# Designing a minibinder against a deazaflavin-dependent oxidoreductase

Our target was a nitroreductase family deazaflavin-dependent oxidoreductase from Actinomycetes.

Target sequence: MQVARAIATVNKYVTNRVQGLWAWLIPPWAVVHHTGRTSGRAFRTPIVGFRTPQGFAIPMLYGPESQWVKNLVAAGGGEIQRGGKRYEFTGPRVISSSDITAKGIAGVYTRSAATALVGTIGRAV

Starting binder: LSKEEARRLVREFFKQQIEAAEARKEAALANPSLEEPYSSDGSPEEAYQQFKAMMEVSERAILEMLQ

Predicted complex (target, then binder):
């Protein structure tokens, strides 16, 4: 079933009270868990992410100065909640979107941002 | 489902997501003690703008697939 057809079907049958919450269970959407580099507090930030030859890539759709980017880089990683599972995310680095191999829908997201955060997605925890 | 109907449903879905995110932002601003489901280590406005950007690009990506 195509992504667009799946979205139309979900919109038709899902109750609004759980809307938004279930969106983070469906790739390419995910949630990154990161630790404040100054405060030490835990934060949760919605992102999109893709497996690519360069690693797990998270396009910076809002911009490279986002706090979640800085927090992940400072801590050397965090966790990614994706497809109903949680994964360790390690070794994040900022690269140009032009250096990422992405096709189809992943390409649209990647080209919509100048940079992406790329790292290693580990085993589910 | 016609192509035109599918495109209309996609636009409505993402409009609803952005409206819900704005409501979450307003609730967080009105009650700073409220535990929010998502946060950006900044402000409720930054969290909203991050989510909104995601929804806008997601809509564009899916509509391009439906051309």

Every structure and outcome here was predicted by computer, and none was tested in the laboratory.

## The second helix and the loop before it

For the binder carrying A61F, the predicted association with the target was strongly disfavored relative to the starting design, our first reference. Ala61, on the binder's second helix, sat against the target's Ile105, Val108 and Tyr109. Phenylalanine lost the contact with Tyr109, and the binder's nearby Ser58 and Met65 lost packing too. The patch was hydrophobic, but it probably had too little room for a ring.

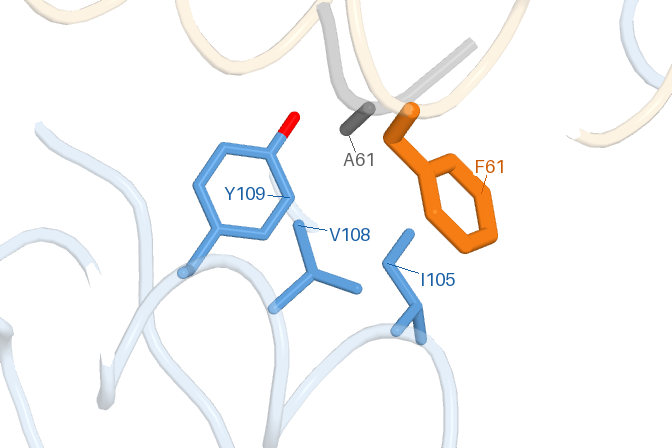
A61F beside the target's Ile105, Val108 and Tyr109, with the old side chain gray, the new one orange and target residues blue. Throughout, dashed lines are the polar contacts of just the one model drawn; only those that persist from model to model count as bonds in the text.

As a result of D41P, in the binder's loop, predicted affinity fell sharply. Asp41 had rested on the target's Phe43 and Gln67 and hydrogen-bonded to its Asn71. Proline kept that packing and added the target's His34, but gave up the bond. That loss, or proline's rigid backbone, may have outweighed the new contacts.

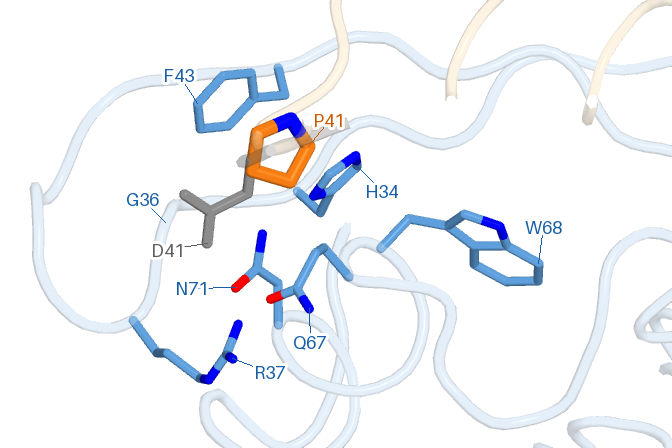
D41P among the target's His34, Phe43, Gln67 and Asn71.

Upon S39T+D41H+A61M, the complex was predicted to form much less readily. The binder's Ser39 had made backbone hydrogen bonds to the target's Arg44 and Thr45, whereas threonine only grazed them. Histidine lost the bond to the target's Asn71, and the binder's Ser58 and Met65 again lost packing. We could not divide the blame among these mutations.

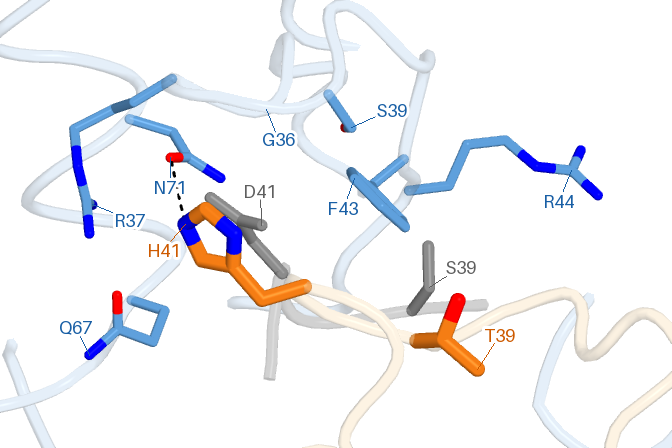
D41H and S39T near the target's Phe43, Arg44, Gln67 and Asn71.

## Both helices and their connecting loop

With Q17E, the modelled association was favored over the reference. Gln17, on the binder's first helix, had only brushed the target's Gln19 and Gly20. Glutamate hydrogen-bonded to the target's Gly20 backbone and to its Trp22, and lay against that tryptophan as well. A carboxylate is a strong hydrogen-bond acceptor, which plausibly suited the donors here. This variant became the reference.

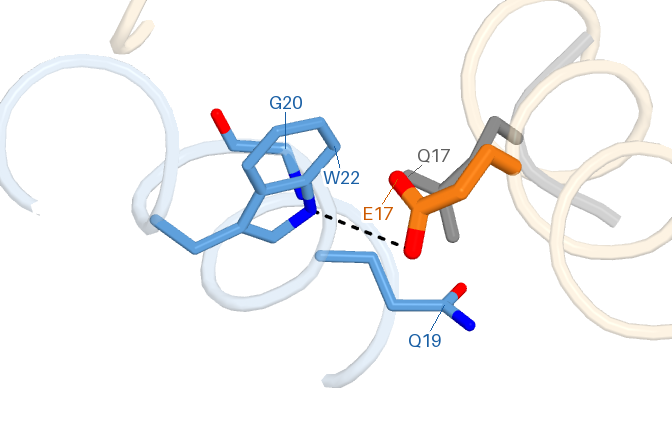
Q17E facing the target's Gln19, Gly20 and Trp22.

As a result of D41G, computed affinity decreased. In this reference, the binder's Asp41 made a salt bridge to the target's Arg37 alongside its earlier contacts. Glycine surrendered those side-chain interactions. A backbone hydrogen bond did appear between the binder's Ser40 and the target's Trp68, but apparently it was not enough to compensate.

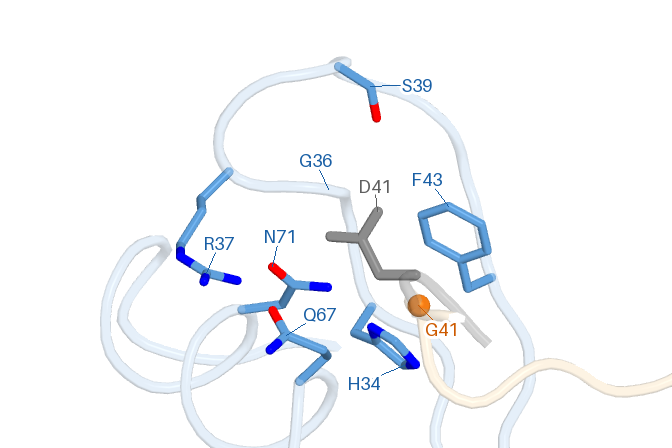
D41G with the target's Arg37, Phe43, Gln67 and Asn71.

Upon E46D+V57L, both on the second helix, the modelled complex formed far less readily. The shorter aspartate lost glutamate's hydrogen bond to the target's Gln67 backbone. Leucine kept valine's target partners, Leu61, Tyr109 and Ser112, but the binder's Ala53 came away from that Leu61, and its Gln50 lost a bond to the target's Trp68. Shorter reach, extra bulk or both could have been responsible.

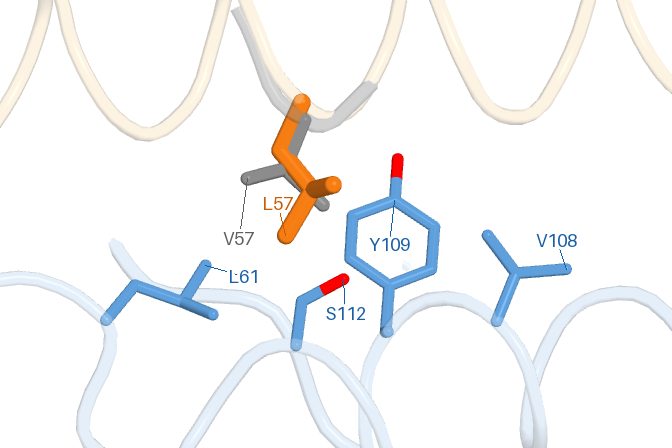
V57L against the target's Leu61, Val108, Tyr109 and Ser112.

For the binder carrying A23V+Y38F+E46D, the predicted association was on par with the reference, which stayed in place. Val23, on the first helix, made no lasting contact. In the loop, phenylalanine lost tyrosine's hydrogen bond to the target's Gly20 backbone but added packing with its Leu21 and Arg44. This time the binder's Asp46 bonded to the target's Tyr62. So E46D could be tolerated, which cast some suspicion back on V57L.

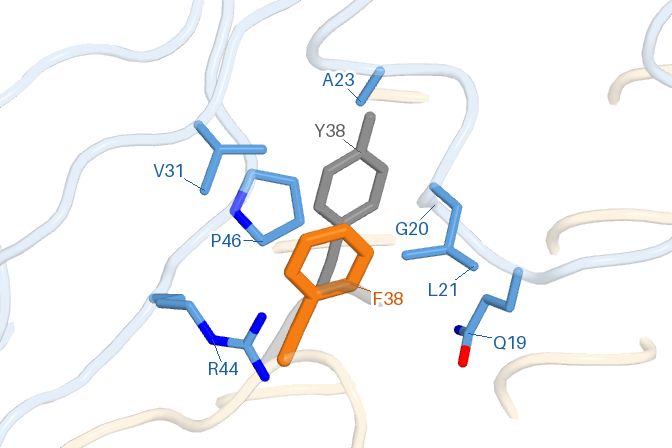
Y38F among the target's Gly20, Leu21, Val31, Arg44 and Pro46.

As a result of R60Y, expected affinity held. On the second helix, arginine's hydrogen bond to the target's Ser112 gave way to a ring resting on the target's Val108. It looked like an even trade of polar for nonpolar contact, and the mutation was not kept.

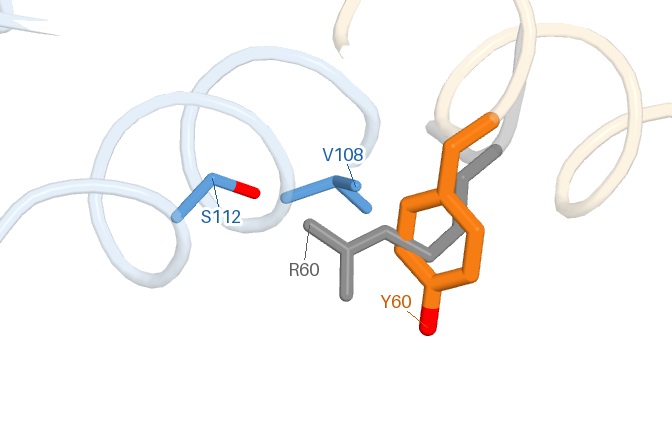
R60Y beside the target's Val108 and Ser112.

Upon D41L+F51S+S58P, the complex was expected to form much less readily. The binder could not be placed reliably, so we had only the old contacts to go on. Besides the polar links of the binder's Asp41, the mutations removed Phe51, which had covered the target's Gly20 and Pro46, and Ser58, which had hydrogen-bonded to the target's Trp29 and Tyr109. Proline might also have distorted the second helix.

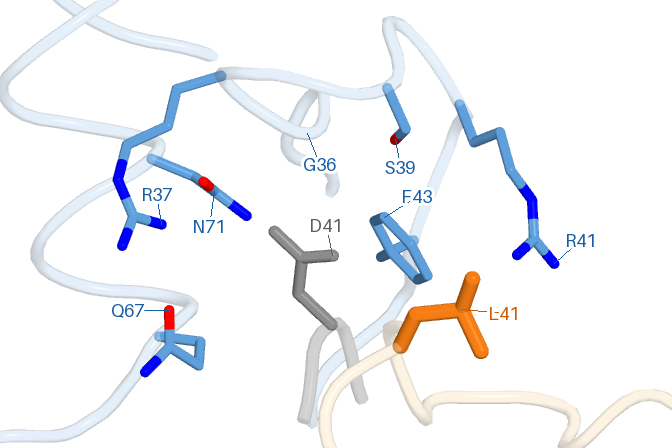
D41L, with the variant laid onto the earlier design's pose, near the target's Arg37, Phe43, Gln67 and Asn71.

For the binder carrying E17I, the computed association was heavily disfavored relative to the reference. Isoleucine still leaned on the target's Trp22, but the hydrogen bonds to that residue and to the target's Gly20 backbone were gone. This suggested that glutamate had earned its place through polar contacts, which a greasy side chain could not supply.

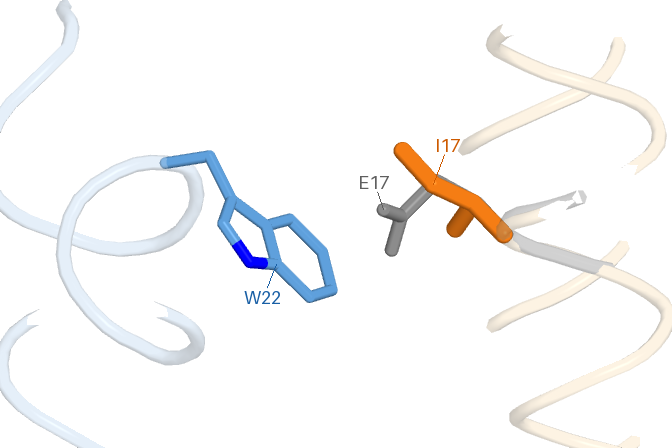
E17I beside the target's Trp22, with the old binder laid onto the new pose.

## Against the target's strands

As a result of Y38N+Q50Y+M54N, predicted affinity dropped steeply, and no trustworthy arrangement of the complex emerged. The binder's Tyr38 had lain on the target's Gly20, Val31 and Pro46, and the binder's Gln50 had bonded to the target's Trp68. Met54, midway along the second helix, had spanned the target's Trp29, Pro46, Ile47, Val48 and Leu61. Small polar asparagines seemed a poor match for these largely nonpolar surfaces, though no mutation was isolated.

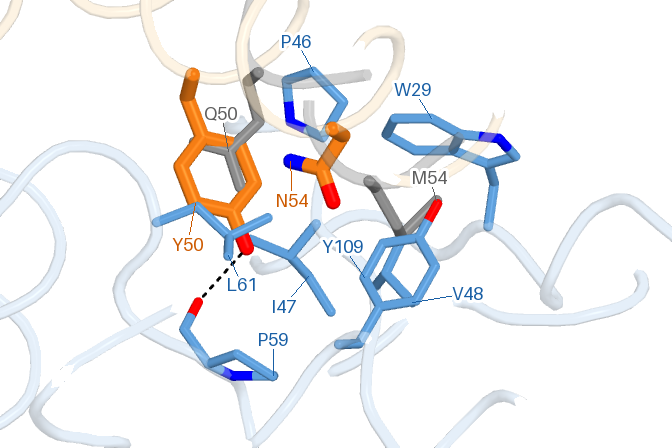
Q50Y and M54N near the target's Trp29, Pro46, Ile47, Val48 and Leu61.

Upon L34I+M54L, the modelled complex formed more readily, and both mutations entered the reference. Ile34, in the binder's loop, had no persistent target contact. Leu54 kept methionine's partners on the target's strands and let go of its Leu61. Meanwhile the binder's Phe13 gained packing with the target's Ile7, Val10 and Asn11, although the binder's Gln50 lost its bond to the target's Trp68. Branched, less flexible leucine may have seated the binder better, but the credit belonged to the pair.

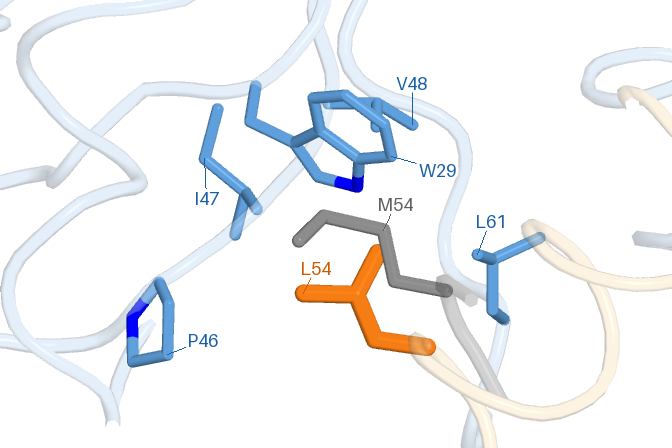
M54L against the target's Trp29, Pro46, Ile47, Val48 and Leu61.

## The loop beside the target's Trp68

For the binder carrying S40T+D41G, the predicted association was level with the reference. The binder's Ser40 had only skimmed the target, whereas threonine nestled against the target's Trp68 and made a backbone-to-backbone hydrogen bond with it. The binder's Gln50 also regained its bond there. Glycine, however, gave up aspartate's hold on the target's Phe43 and Asn71. Gains and losses seemed to cancel, and the reference stood.

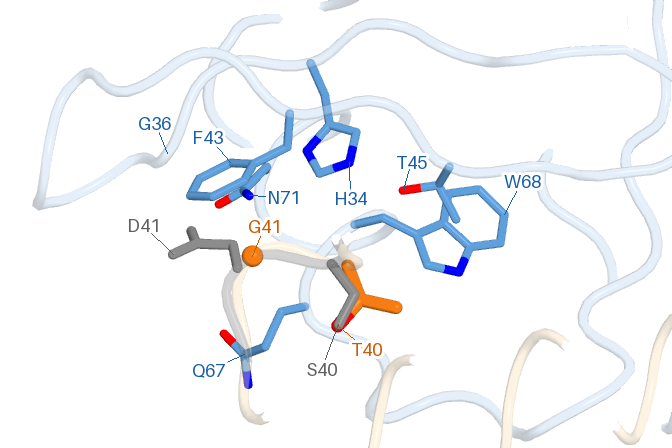
D41G and S40T among the target's Phe43, Gln67, Trp68 and Asn71.

As a result of S40T alone, computed affinity was about unchanged. With the binder's Asp41 still present, threonine stayed as loosely engaged as serine, and no backbone bond to the target's Trp68 appeared. That bond therefore seemed to depend on the flexible glycine next door.

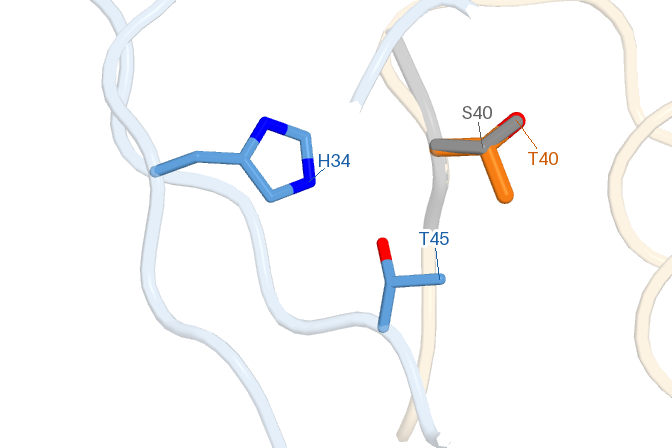
S40T near the target's His34 and Thr45.

Upon Q16K+S40T, the complex was predicted to form as readily as before. On the first helix, lysine exchanged glutamine's glancing contact with the target's Asn11 for an equally faint one with its Gln19. The binder's Thr40 again found no firm partner, and neither mutation was carried forward from this variant.

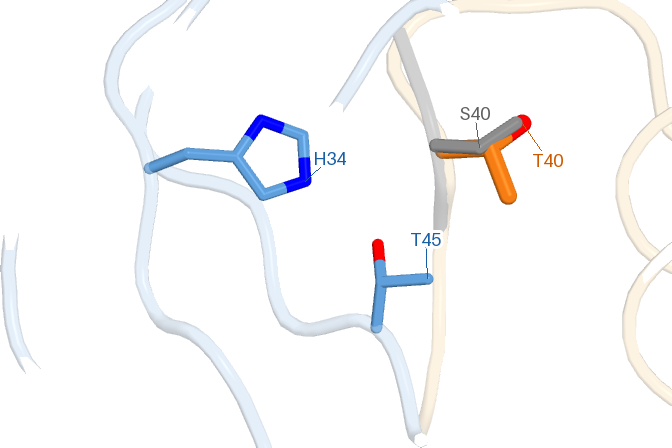
S40T, from Q16K+S40T, beside the target's His34 and Thr45.

For the binder carrying A6L+S40T+D41G, the modelled association was favored over the reference, and this variant replaced it. The binder's Thr40 again engaged the target's Trp68, while glycine gave up aspartate's contacts. Elsewhere, the binder's Glu17, Glu46 and Gln50 gained packing with the target's Gln19, Gln67 and Thr45, respectively. Now, the loop pair had been neutral by itself, so the comparison pointed to A6L, at least in this combination. Yet Leu6, on the first helix, scarcely reached the target's Ala4, and its own contacts did not explain the gain.

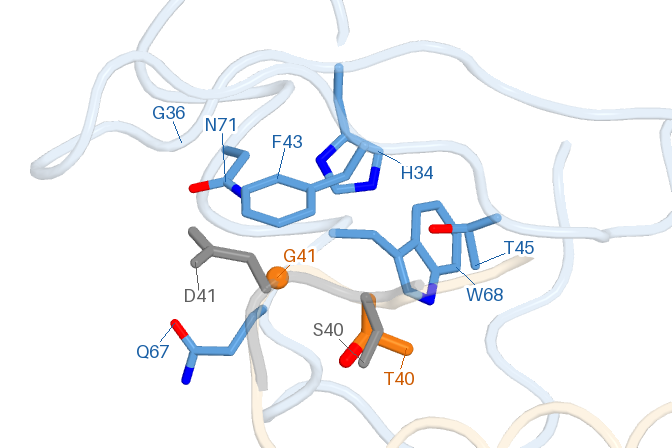
D41G and S40T, from A6L+S40T+D41G, with the target's Thr45, Gln67, Trp68 and Asn71.

## Polar contacts of the helices and loop

As a result of Q49R+Q50R, expected affinity decreased greatly. Both glutamines, on the second helix, had lain against the target's Tyr62, and the binder's Gln50 had also touched the target's Thr45 and bonded to its Trp68. The variant had no dependable binding geometry to inspect. Adjacent long, positively charged side chains may simply have been too much for this site.

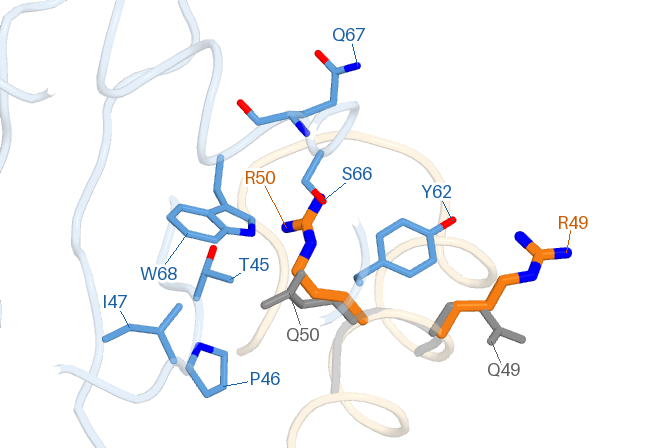
Q50R and Q49R, with the variant laid onto the earlier design's pose, near the target's Thr45, Tyr62 and Trp68.

Upon E17N, the modelled complex formed about as readily, and glutamate stayed. Asparagine kept the packing and hydrogen bond with the target's Trp22, and bonded to the target's Gln19 in place of Gly20. So a negative charge seemed unnecessary. Since glutamine had done less well than glutamate, polarity alone was probably not enough either: the side chain had to make the bonds.

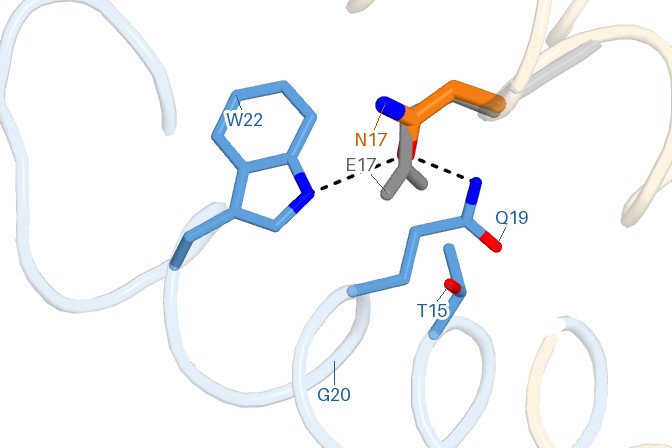
E17N facing the target's Gln19, Gly20 and Trp22.

For the binder carrying S39M+T40V+A61V, the predicted association was strongly disfavored relative to the reference. The loop kept its backbone bonds, and Val61 kept alanine's partners. But the binder's Val40 rested on the target's Thr45 instead of Trp68, and the binder's Glu46 and Gln50 lost their contacts with the target's Gln67 and Thr45, respectively. A shifted loop or crowding at binder position 61 could each have contributed.

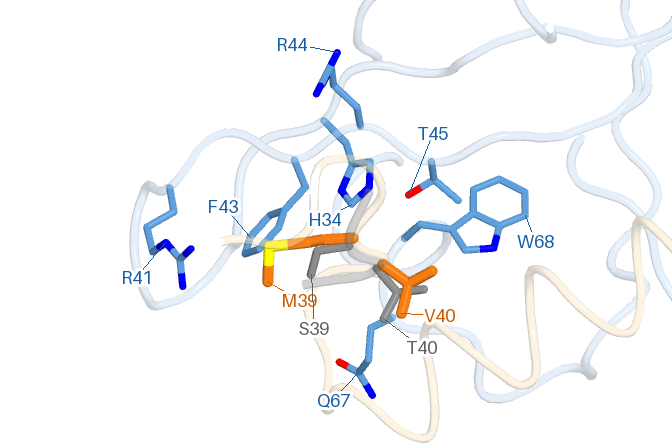
S39M and T40V among the target's Phe43, Arg44, Thr45 and Trp68.

## The whole interface

The best design carried A6L+Q17E+L34I+S40T+D41G+M54L. It was predicted to bind far better than the starting design, with a confidently modelled interface.

Final binder: LSKEELRRLVREFFKQEIEAAEARKEAALANPSIEEPYSTGGSPEEAYQQFKALMEVSERAILEMLQ

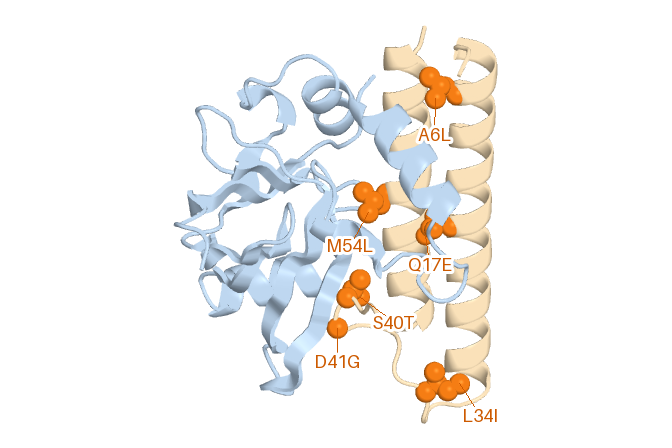
The whole final complex, with the target pale blue, the binder pale orange and side chains that differ from the start as orange spheres.

So what did this target want? The predictions favored a hydrophobic center, with the binder's Leu54 over the target's Trp29 and Pro46 to Val48, flanked by aromatic rings at binder positions 38 and 51. At binder position 17, they favored a side chain that hydrogen-bonded to the target's Trp22 and the loop beside it, with glutamate and asparagine serving about equally.

In the binder's loop, the favored design kept Ser39 bonded through its backbone to the target's Arg44 and Thr45. Binder position 41 did best as aspartate, or as glycine accompanied by Thr40 and Leu6. Along the second helix, the design retained polar Gln50 and Ser58 and compact Val57 and Ala61, although of these only position 61 was tested alone. Binder positions 16, 23 and 60 tolerated the changes tried.

The predictions argued against bulk at binder position 61, a purely hydrophobic side chain at 17, and proline or an unaccompanied glycine at 41. With less certainty about the individual mutations, they also disfavored combinations that made the hydrophobic center polar, put proline in the second helix, or placed arginines at 49 and 50.